# Fitting an antibody Fv to a PqqD family protein

The target, a PqqD family protein from Methylocystis echinoides: MQPDCKRVYKRVEGVEFNETHDGMLVYDETGEKVHFVNLTASAILELCDGETDVEDMTNIMQEAFDLPAPPVEEVNECVTVLLSQGLIRVCGQS

The starting Fv: VH: QVQLQQPGAEVVKPGASVRLSCKASGYLFRYFTMNWVKQRPGQGLEWIGNIYAKLGEINHNEKFKSKATLTADTSSSTAYMQLSSLTSDDSAVYYCARGSRFEPPFRYWGQGTTLTVSS VL: DVQMTQSPASLSVSVGETVTITCRASENVYGSVAWYQQKQGKSPQLLVYAASNLAAGVPSRFSGSGSGTQYSLKINSLQSEDFGSYYCQHYYNKVFTFGSGTKLEIK

Folding the sequences together gives this model.
């Protein structure tokens, strides 16, 4: 079991998430920054709900996108980017 | 291995209600949508609606909104569709099909339940 | 509501020929189109999603294309196992609509 696979993330408060046909537009509450995330990142962002750990996230992504293996590296990279952008925070361990 | 198990057949009388079931296995049930599709003999496919158990979100084809009630039991990984006020027009095969909010097309299908409404 | 107009309704062709089935959406569905195959007496099976992506295990003789309101499914070098019915579907905005279907008969 990898150490990060039980970590749980949550979307930050005061950020608006608006679906588009090819991803999601994300606004902070102040309107200072607008982010676009593609379909894959928007799926990961939706799963950052304070309940879903990284292990489940990778399995859900594998099933949803019909991938040959759990996308562990891709999910971890995406979470790292979302953290650096201030869009999600660590919420705990499962 | 994703599997969607449906009873093969149901026979009911006009005016009654019926609850069709779809038992899922092989995936995290509440994180995916369950869709219901109607097919009358010799005819095409009609989407009835879906349920996303994680959020309790239900979407209907407007044509079926008063006919079909969709529910799910996450503890048993089972989706249900109740059809009310049955008539001969409701005689059809009813499929359940798993989709997702992220890639919505229906990747896995049940074998279908043949509903016969007959007096 | 978005309508899906599928044509032709039926088609008789020989093994080895190329077949094209089309769907027109009544408004832009932004590539949110899938295609399904249904063999006699069986459940439908996903062939194509997002207009042009083949589902896992689908032979490369199948291809999808299109954008906006116009979408097509093409079968190159038709095989005897390809007979059955084909349905397009849009899935734009959490709503799903199937085309009326195309019955493909092999001579």
């Amino acid at each position: 079991m990898q150490p990060d696979c039980k970590r749980v993330y949550k979307r930050v408060e005061g950020v608006e998430f608006n679906e588009t046909h090819d991803g999601m537009l994300v606004y902070d509450e102040t309107g200072e920054k607008v982010h676009f995330v593609n379909l894959t990142a928007s799926a990961i962002l939706e799963l950052c709900d304070g309940e879903t750990d990284v292990e489940d996230m990778t399995n859900i992504m594998q099933e949803a996108f019909d991938l040959p293996a759990p996308p562990v590296e891709e999910v971890n990279e995406c979470v790292t980017v979302l953290l650096s952008q201030g869009l999600i925070r660590v919420c705990g361990q499962s | 291995q994703v599997q969607l198990q449906q009873p093969g057949a149901e026979v009911v009388k006009p005016g009654a209600s019926v609850r069709l079931s779809c038992k899922a296995s092989g995936y995290l049930f509440r994180y995916f949508t369950m869709n219901w599709v109607k097919q009358r003999p010799g005819q095409g496919l009609e989407w009835i609606g879906n349920i996303y158990a994680k959020l309790g979100e239900i979407n209907h084809n407007e044509k079926f909104k008063s006919k079909a009630t969709l529910t799910a039991d996450t503890s048993s990984s089972t989706a249900y569709m109740q059809l009310s006020s049955l008539t001969s027009d409701d005689s059809a095969v009813y499929y359940c099909a798993r989709g997702s909010r992220f890639e919505p097309p229906f990747r896995y299908w049940g074998q279908g339940t043949t509903l016969t409404v007959s007096s | 509501d978005v309508q899906m107009t599928q044509s032709p309704a039926s088609l008789s062709v020989s093994v080895g020929e190329t077949v094209t089935i089309t769907c027109r959406a009544s408004e832009n569905v932004y590539g949110s189109v899938a295609w399904y195959q249904q063999k006699q007496g069986k459940s439908p099976q996903l062939l194509v999603y997002a207009a042009s992506n083949l589902a896992a295990g689908v032979p490369s003789r199948f291809s999808g294309s299109g954008s906006g309101t116009q979408y097509s499914l093409k079968i190159n070098s038709l095989q005897s196992e390809d007979f059955g019915s084909y349905y397009c579907q849009h899935y734009y905005n959490k709503v799903f609509t199937f085309g009326s279907g195309t019955k493909l008969e092999i001579k």

HC and LC mark the binder's heavy and light chains, each numbered sequentially; unprefixed residues are the target's. The largely helical site combines nonpolar A43, L47, I60, A64 and F65 with acidic E19, E46, D49, E51, D56, E63 and D66. The heavy-chain loops make most contacts, while LC Y30 rests against H21.

All structures and effects on binding here are computed rather than measured. Each round modifies the incumbent, the best design so far.

## The heavy-chain loops and their light-chain neighbours

Problem 1. With HC K54L, S100W, E103I and R107Y, would the binder hold the target more firmly?

Solution. No, far less firmly, by prediction. HC W100 reaches A43, M61, A64 and F65, and HC I103 still meets F65, but the salt bridges from HC K54 to D49 and HC R107 to D66 disappear. Added nonpolar contact may not repay the lost charge pairing.

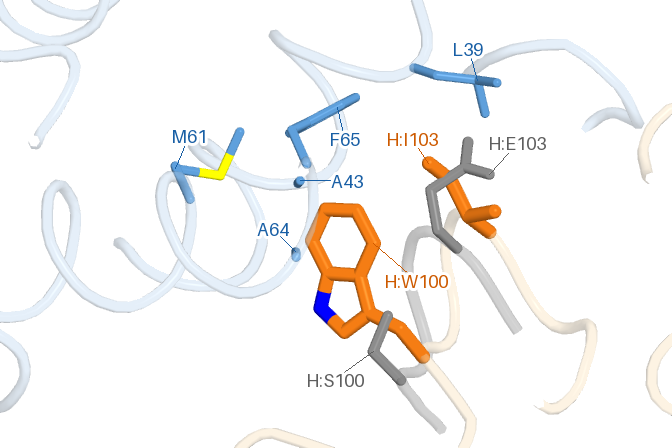
HC S100W and E103I near target A43, M61, A64 and F65, with old side chains gray, new ones orange and target residues blue. Dashes in these pictures mark polar contacts in a single prediction; some don't hold up in repeat predictions, and the text doesn't count them.

Problem 2. What's the verdict on HC Y27H in CDR-H1?

Solution. Favourable: predicted binding improves, and this becomes the incumbent. Tyrosine only grazes E63, whereas the smaller histidine hydrogen-bonds to D56, plausibly offering a better-placed donor for that carboxylate. HC L28 also gains contact with N59, and HC K54 bonds to the E46 backbone.

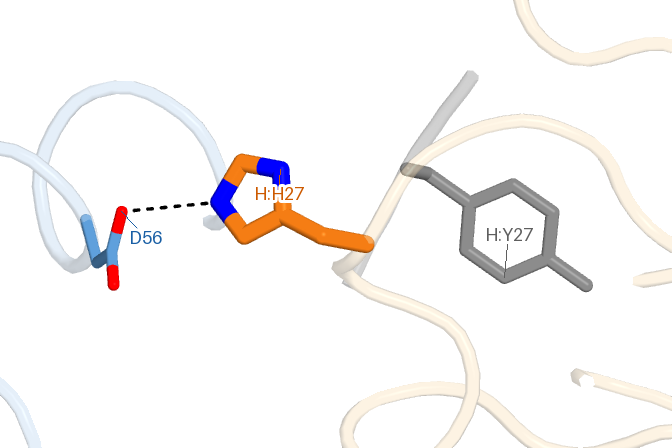
HC Y27H beside target D56, with the old binder overlaid on the new pose.

Problem 3. Consider HC L28I, F32T and R101K with LC Y92W. Worth it?

Solution. Probably not; binding is predicted to fall sharply. In the incumbent, HC L28 and F32 cover I60, HC R101 pairs with E19 and E46, and LC Y92 touches H21. The variant cannot be placed reliably, so contacts cannot identify the cause.

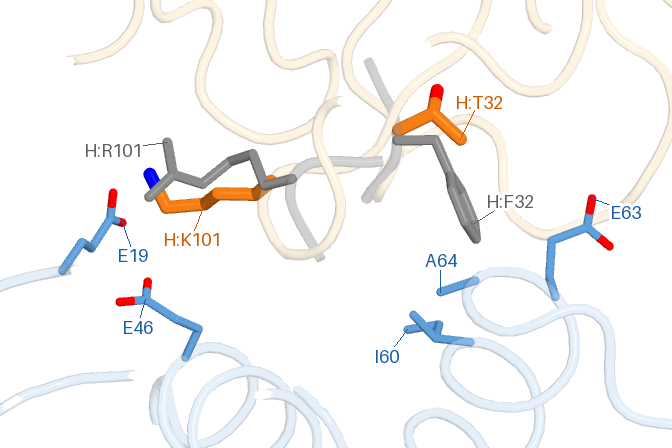
HC R101K and F32T with target E19, E46, I60, E63 and A64.

Problem 4. Would HC S100P and R101K in CDR-H3 give a firmer hold?

Solution. No, the modelled hold is much weaker. The pose shifts: proline meets D66, where serine brushed A64, and lysine keeps neither salt bridge to E19 or E46. Arginine's broad guanidinium may span these acids better, although proline could also distort the loop.

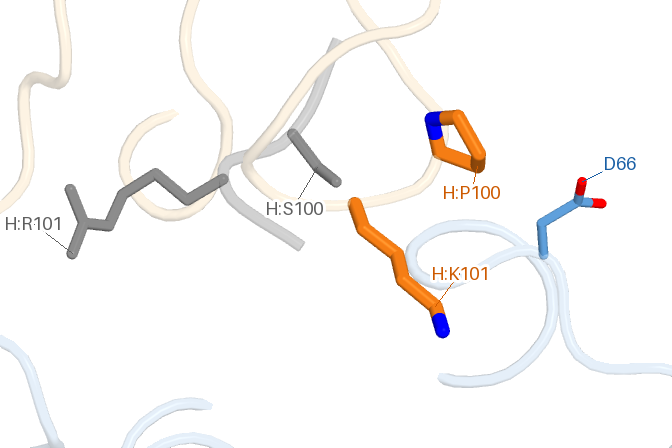
HC R101K and S100P with target D66, the old binder overlaid on the new pose.

Problem 5. What's the verdict on HC Y52L in CDR-H2 with LC Y49F in the framework?

Solution. Unfavourable, with far weaker predicted binding. Leucine loses tyrosine's hydrogen bond and packing with E46, LC position 49 loses its faint touch on F65, and the binder sits differently. The hydroxyl serving E46 may be an anchor, but neither substitution is tested alone.

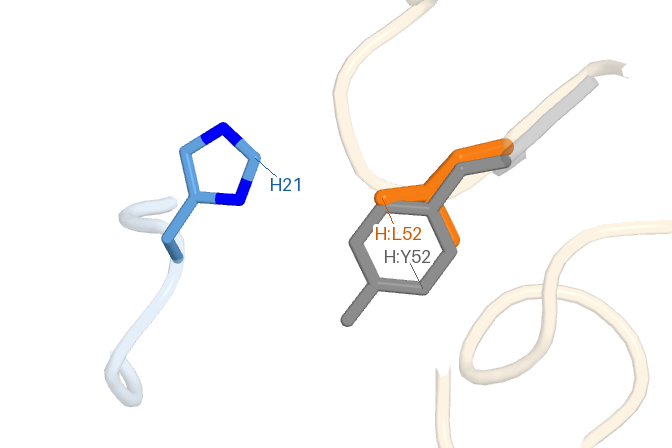
HC Y52L with target H21, the old binder overlaid on the new pose.

## CDR-H2 beside E46 and D49

Problem 6. Are HC K54Y and L55K worth making?

Solution. Probably not; a large loss in binding is predicted. HC Y54 keeps the bond to the E46 backbone but cannot form lysine's salt bridge with D49. HC K55 pairs with E46, which leucine scarcely reached, yet this new bridge apparently does not compensate.

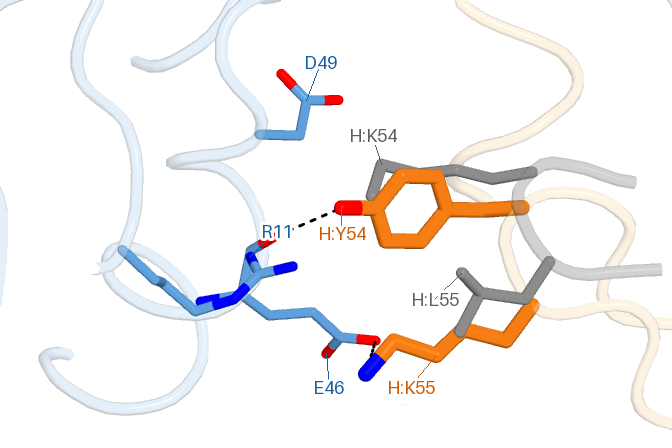
HC K54Y and L55K near target R11, E46 and D49.

Problem 7. With HC K54Y alone, would the binder hold on more firmly?

Solution. No, it is expected to hold far less firmly. No dependable pose emerges to explain why. Losing the charge that faces D49 is a plausible cost in this incumbent, which keeps its lysine.

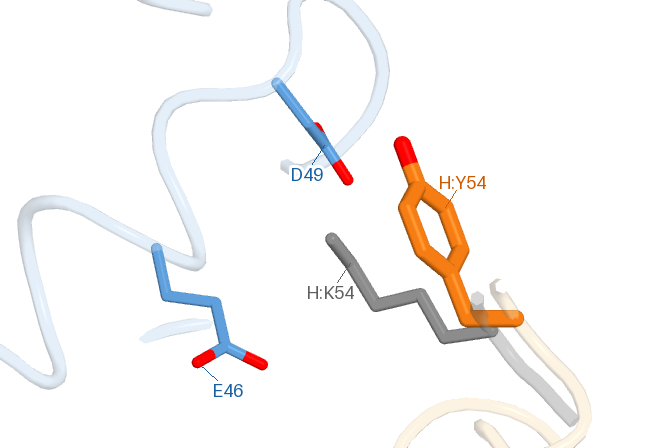
HC K54Y overlaid on the earlier pose, beside target E46 and D49.

## The helix from I60 to F65

Problem 8. What's the verdict on HC E103M in CDR-H3?

Solution. Neutral. Predicted binding is about unchanged, and the incumbent stays. Glutamate already lies against F65; methionine keeps that contact and adds A64. A nonpolar chain suits these neighbours but brings no clear benefit by itself.

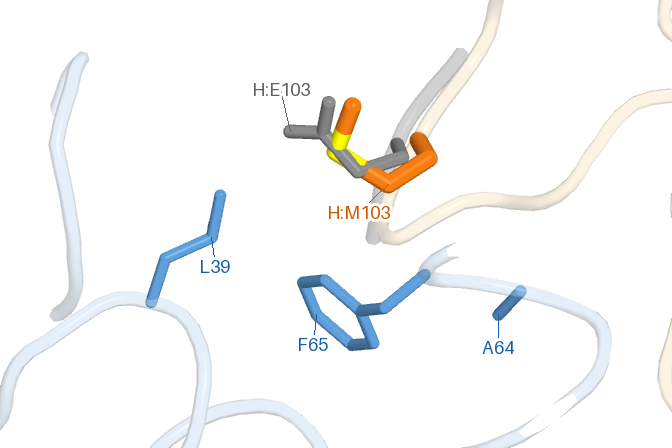
HC E103M near target L39, A64 and F65.

Problem 9. Consider HC F32N in CDR-H1. Worth it?

Solution. Probably not; predicted binding drops steeply. Phenylalanine covers I60, E63 and A64, while asparagine merely skims E63, and the bonds from HC H27 to D56 and HC K54 to the E46 backbone vanish. The ring probably both buries helix surface and steadies the surrounding loops.

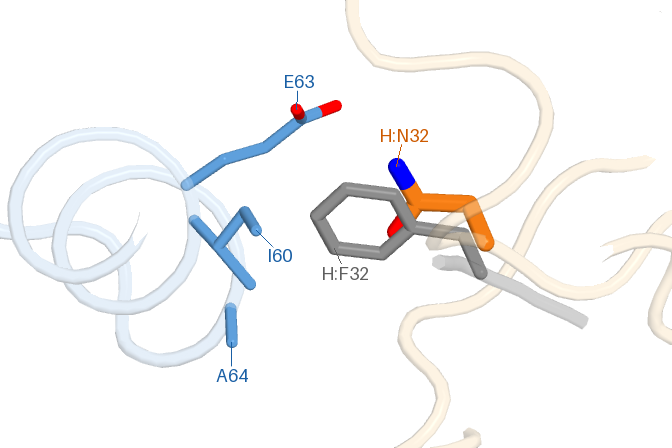
HC F32N against target I60, E63 and A64.

## Across the site, from H21 to D66

Problem 10. Would HC K54Y, S100A and E103M with LC S32Q tighten the hold?

Solution. Yes, a firmer hold is predicted, and all four enter the incumbent. HC Y54 trades the D49 salt bridge for a hydrogen bond and adds packing against E46 and L47. HC A100 settles onto A64, HC M103 retains F65, and LC Q32 reaches the H21 backbone, where serine made no lasting contact. The HC H27 bond to D56 is lost.

Since HC K54Y alone is harmful and HC E103M alone is neutral, the gain depends on the combination. The accompanying substitutions may seat the binder so that tyrosine fits.

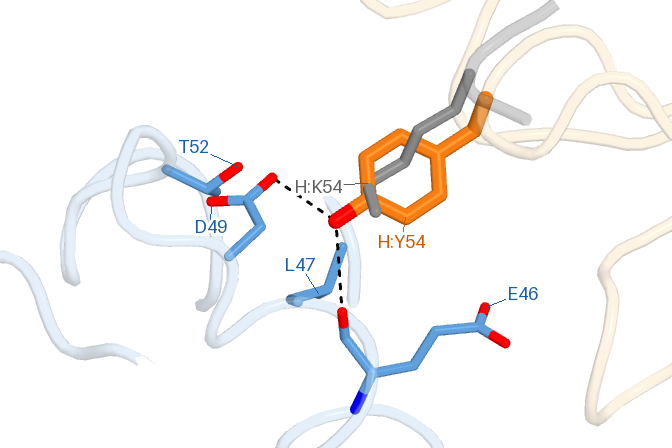
HC K54Y among target E46, L47, D49 and T52.

Problem 11. What's the verdict on HC T33I in CDR-H1 with HC P105R in CDR-H3?

Solution. Favourable: computed binding improves, and both are carried forward. Neither original residue has a lasting target contact, nor does isoleucine. Arginine hydrogen-bonds to the backbone of E63 and A64, and HC H27 regains D56. Carbonyls near a helix end suit a positive donor, making arginine the likelier contributor, though the two effects are not separated.

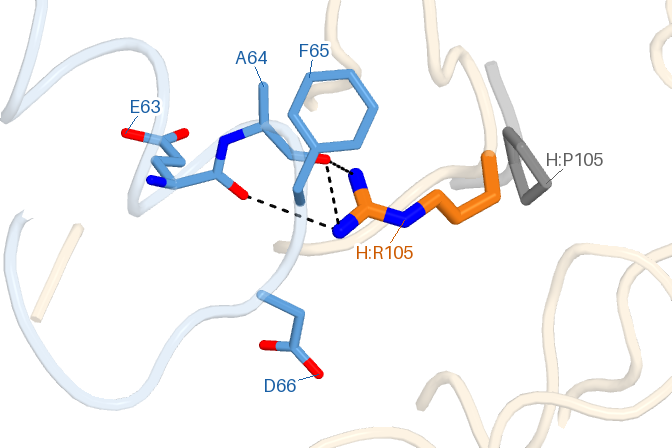
HC P105R beside target E63, A64, F65 and D66.

Problem 12. Is HC F102L with LC Y30H worth making?

Solution. Probably not; much weaker binding is expected. HC F102 nestles among M24, L39, S42, A43 and E46, and LC Y30 leans on H21. Neither replacement keeps a stable contact, and LC Q32 loses its H21 bond. The smaller side chains may fill these surfaces poorly.

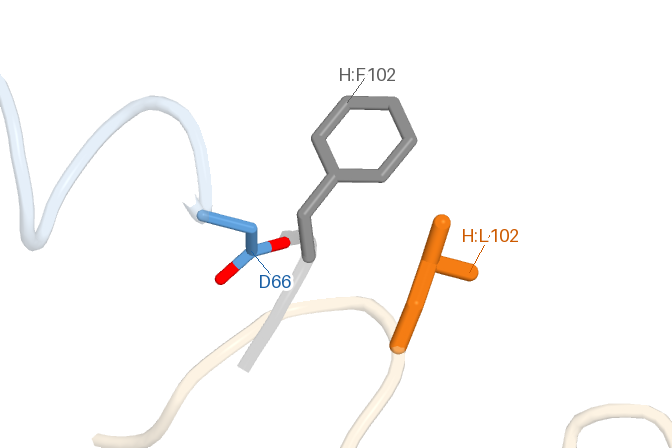
HC F102L with target D66, the old binder overlaid on the new pose.

Problem 13. With LC Y92P in CDR-L3, would the binder hold more firmly?

Solution. No, about as firmly as before in the model, so tyrosine stays. It only brushes H21, and proline makes no stable contact. Changes elsewhere may cancel: LC N93 gains a hydrogen bond to E19, while LC Q32 loses its bond to H21 and HC R105 its bond to E63.

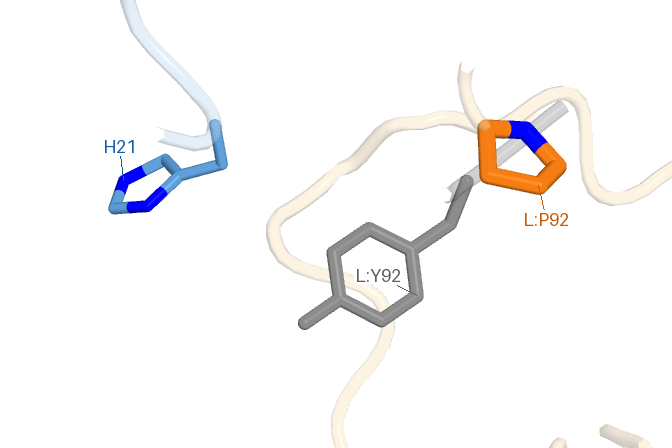
LC Y92P near target H21.

Problem 14. What's the verdict on HC Y52H, R101Y, M103W and Y108N?

Solution. Unfavourable, with a large predicted loss of binding. These replace HC Y52 and R101, both partners of E46, along with HC M103 against F65 and HC Y108 against E63. Disrupted pairing with E19 and E46 is a reasonable suspect, but there is no trustworthy pose to check.

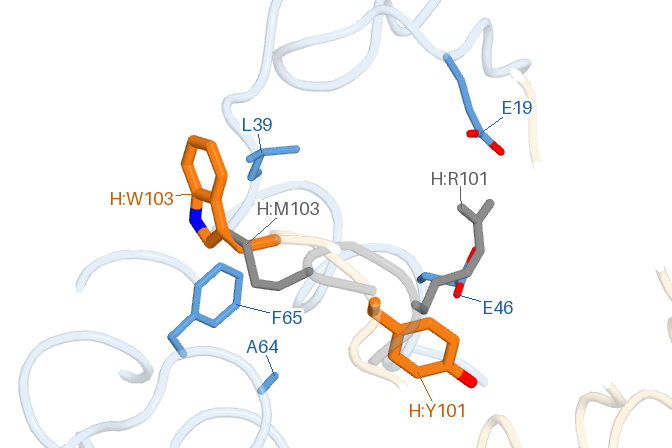
HC R101Y and M103W overlaid on the earlier pose, with target E19, L39, E46, A64 and F65.

Problem 15. Consider HC Y54R with LC Q32S. Worth it?

Solution. Not for binding; little change is expected, and the incumbent stands. Arginine keeps the L47 contact and E46 backbone bond and forms salt bridges with E46 and D49. However, it approaches the positive R11, and serine gives up the H21 bond, so gains and costs may balance.

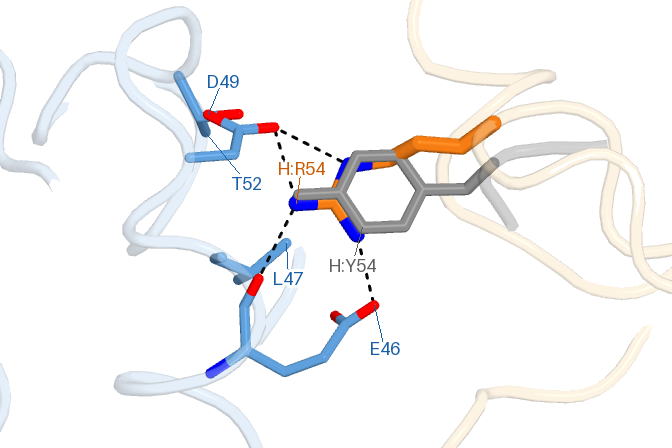
HC Y54R among target E46, L47, D49 and T52.

Problem 16. Would HC F32K, Y52L and R101T with LC Y49R strengthen the hold?

Solution. No, the predicted hold is far weaker. The substitutions remove a ring from I60, two partners of E46, and a tyrosine that bonds to the F65 backbone and lies against D66. Any could matter; the variant's placement is too uncertain to say which.

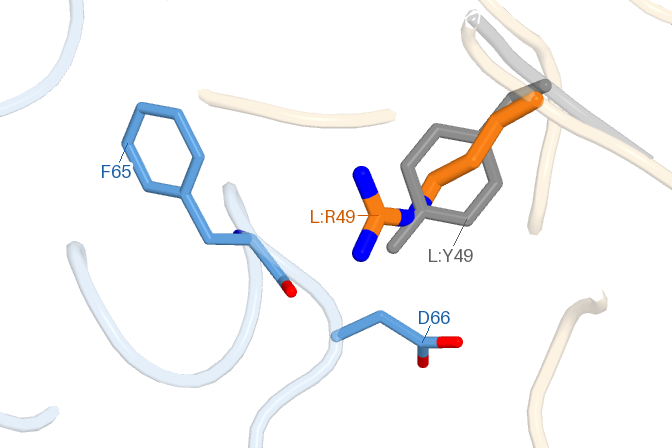
LC Y49R overlaid on the earlier pose, beside target F65 and D66.

## The whole interface

The best design is the incumbent from round 11, carrying HC Y27H, T33I, K54Y, S100A, E103M and P105R with LC S32Q. Its interface is confidently modelled, and it is predicted to bind far better than the start.

Its sequence: VH: QVQLQQPGAEVVKPGASVRLSCKASGHLFRYFIMNWVKQRPGQGLEWIGNIYAYLGEINHNEKFKSKATLTADTSSSTAYMQLSSLTSDDSAVYYCARGARFMPRFRYWGQGTTLTVSS VL: DVQMTQSPASLSVSVGETVTITCRASENVYGQVAWYQQKQGKSPQLLVYAASNLAAGVPSRFSGSGSGTQYSLKINSLQSEDFGSYYCQHYYNKVFTFGSGTKLEIK

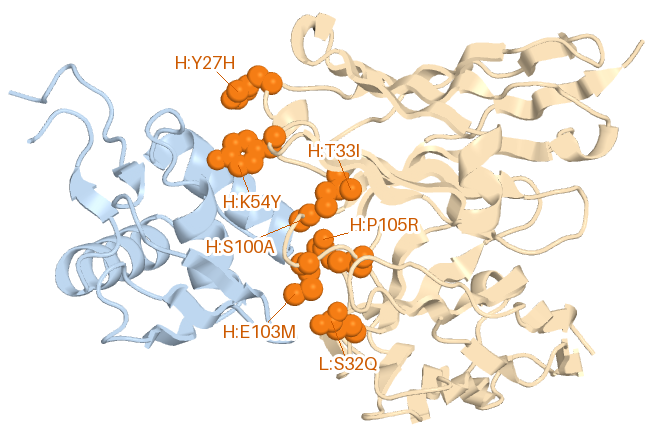
The final complex, with the target pale blue, the binder pale orange and side chains that differ from the start as orange spheres.

The predictions favor aromatic rings over the target's helices: HC Y31 on L47 and I60, HC F32 on I60 and E63, and HC F102 around L39 and A43. Nearby, small HC A100 and flexible HC M103 fit A64 and F65.

Around these, they favor positive charges and hydrogen-bond donors. HC R101 and Y52 serve E46, with the arginine also reaching E19, while HC R30, R98 and R107 pair with E51, E63 and D66. HC H27, facing D56, is the only gain shown by a lone substitution. HC R105, LC Q32 and LC Y49 bond to the target's backbone. HC position 54 appears to need a donor for D49, with tyrosine favored only alongside the other substitutions of round 10.

The predictions argue against a small polar residue at HC position 32. Less directly, because those substitutions come in groups, they argue against replacing HC Y52, shrinking HC F102, exchanging HC R101 even for lysine, or trading salt bridges for nonpolar bulk.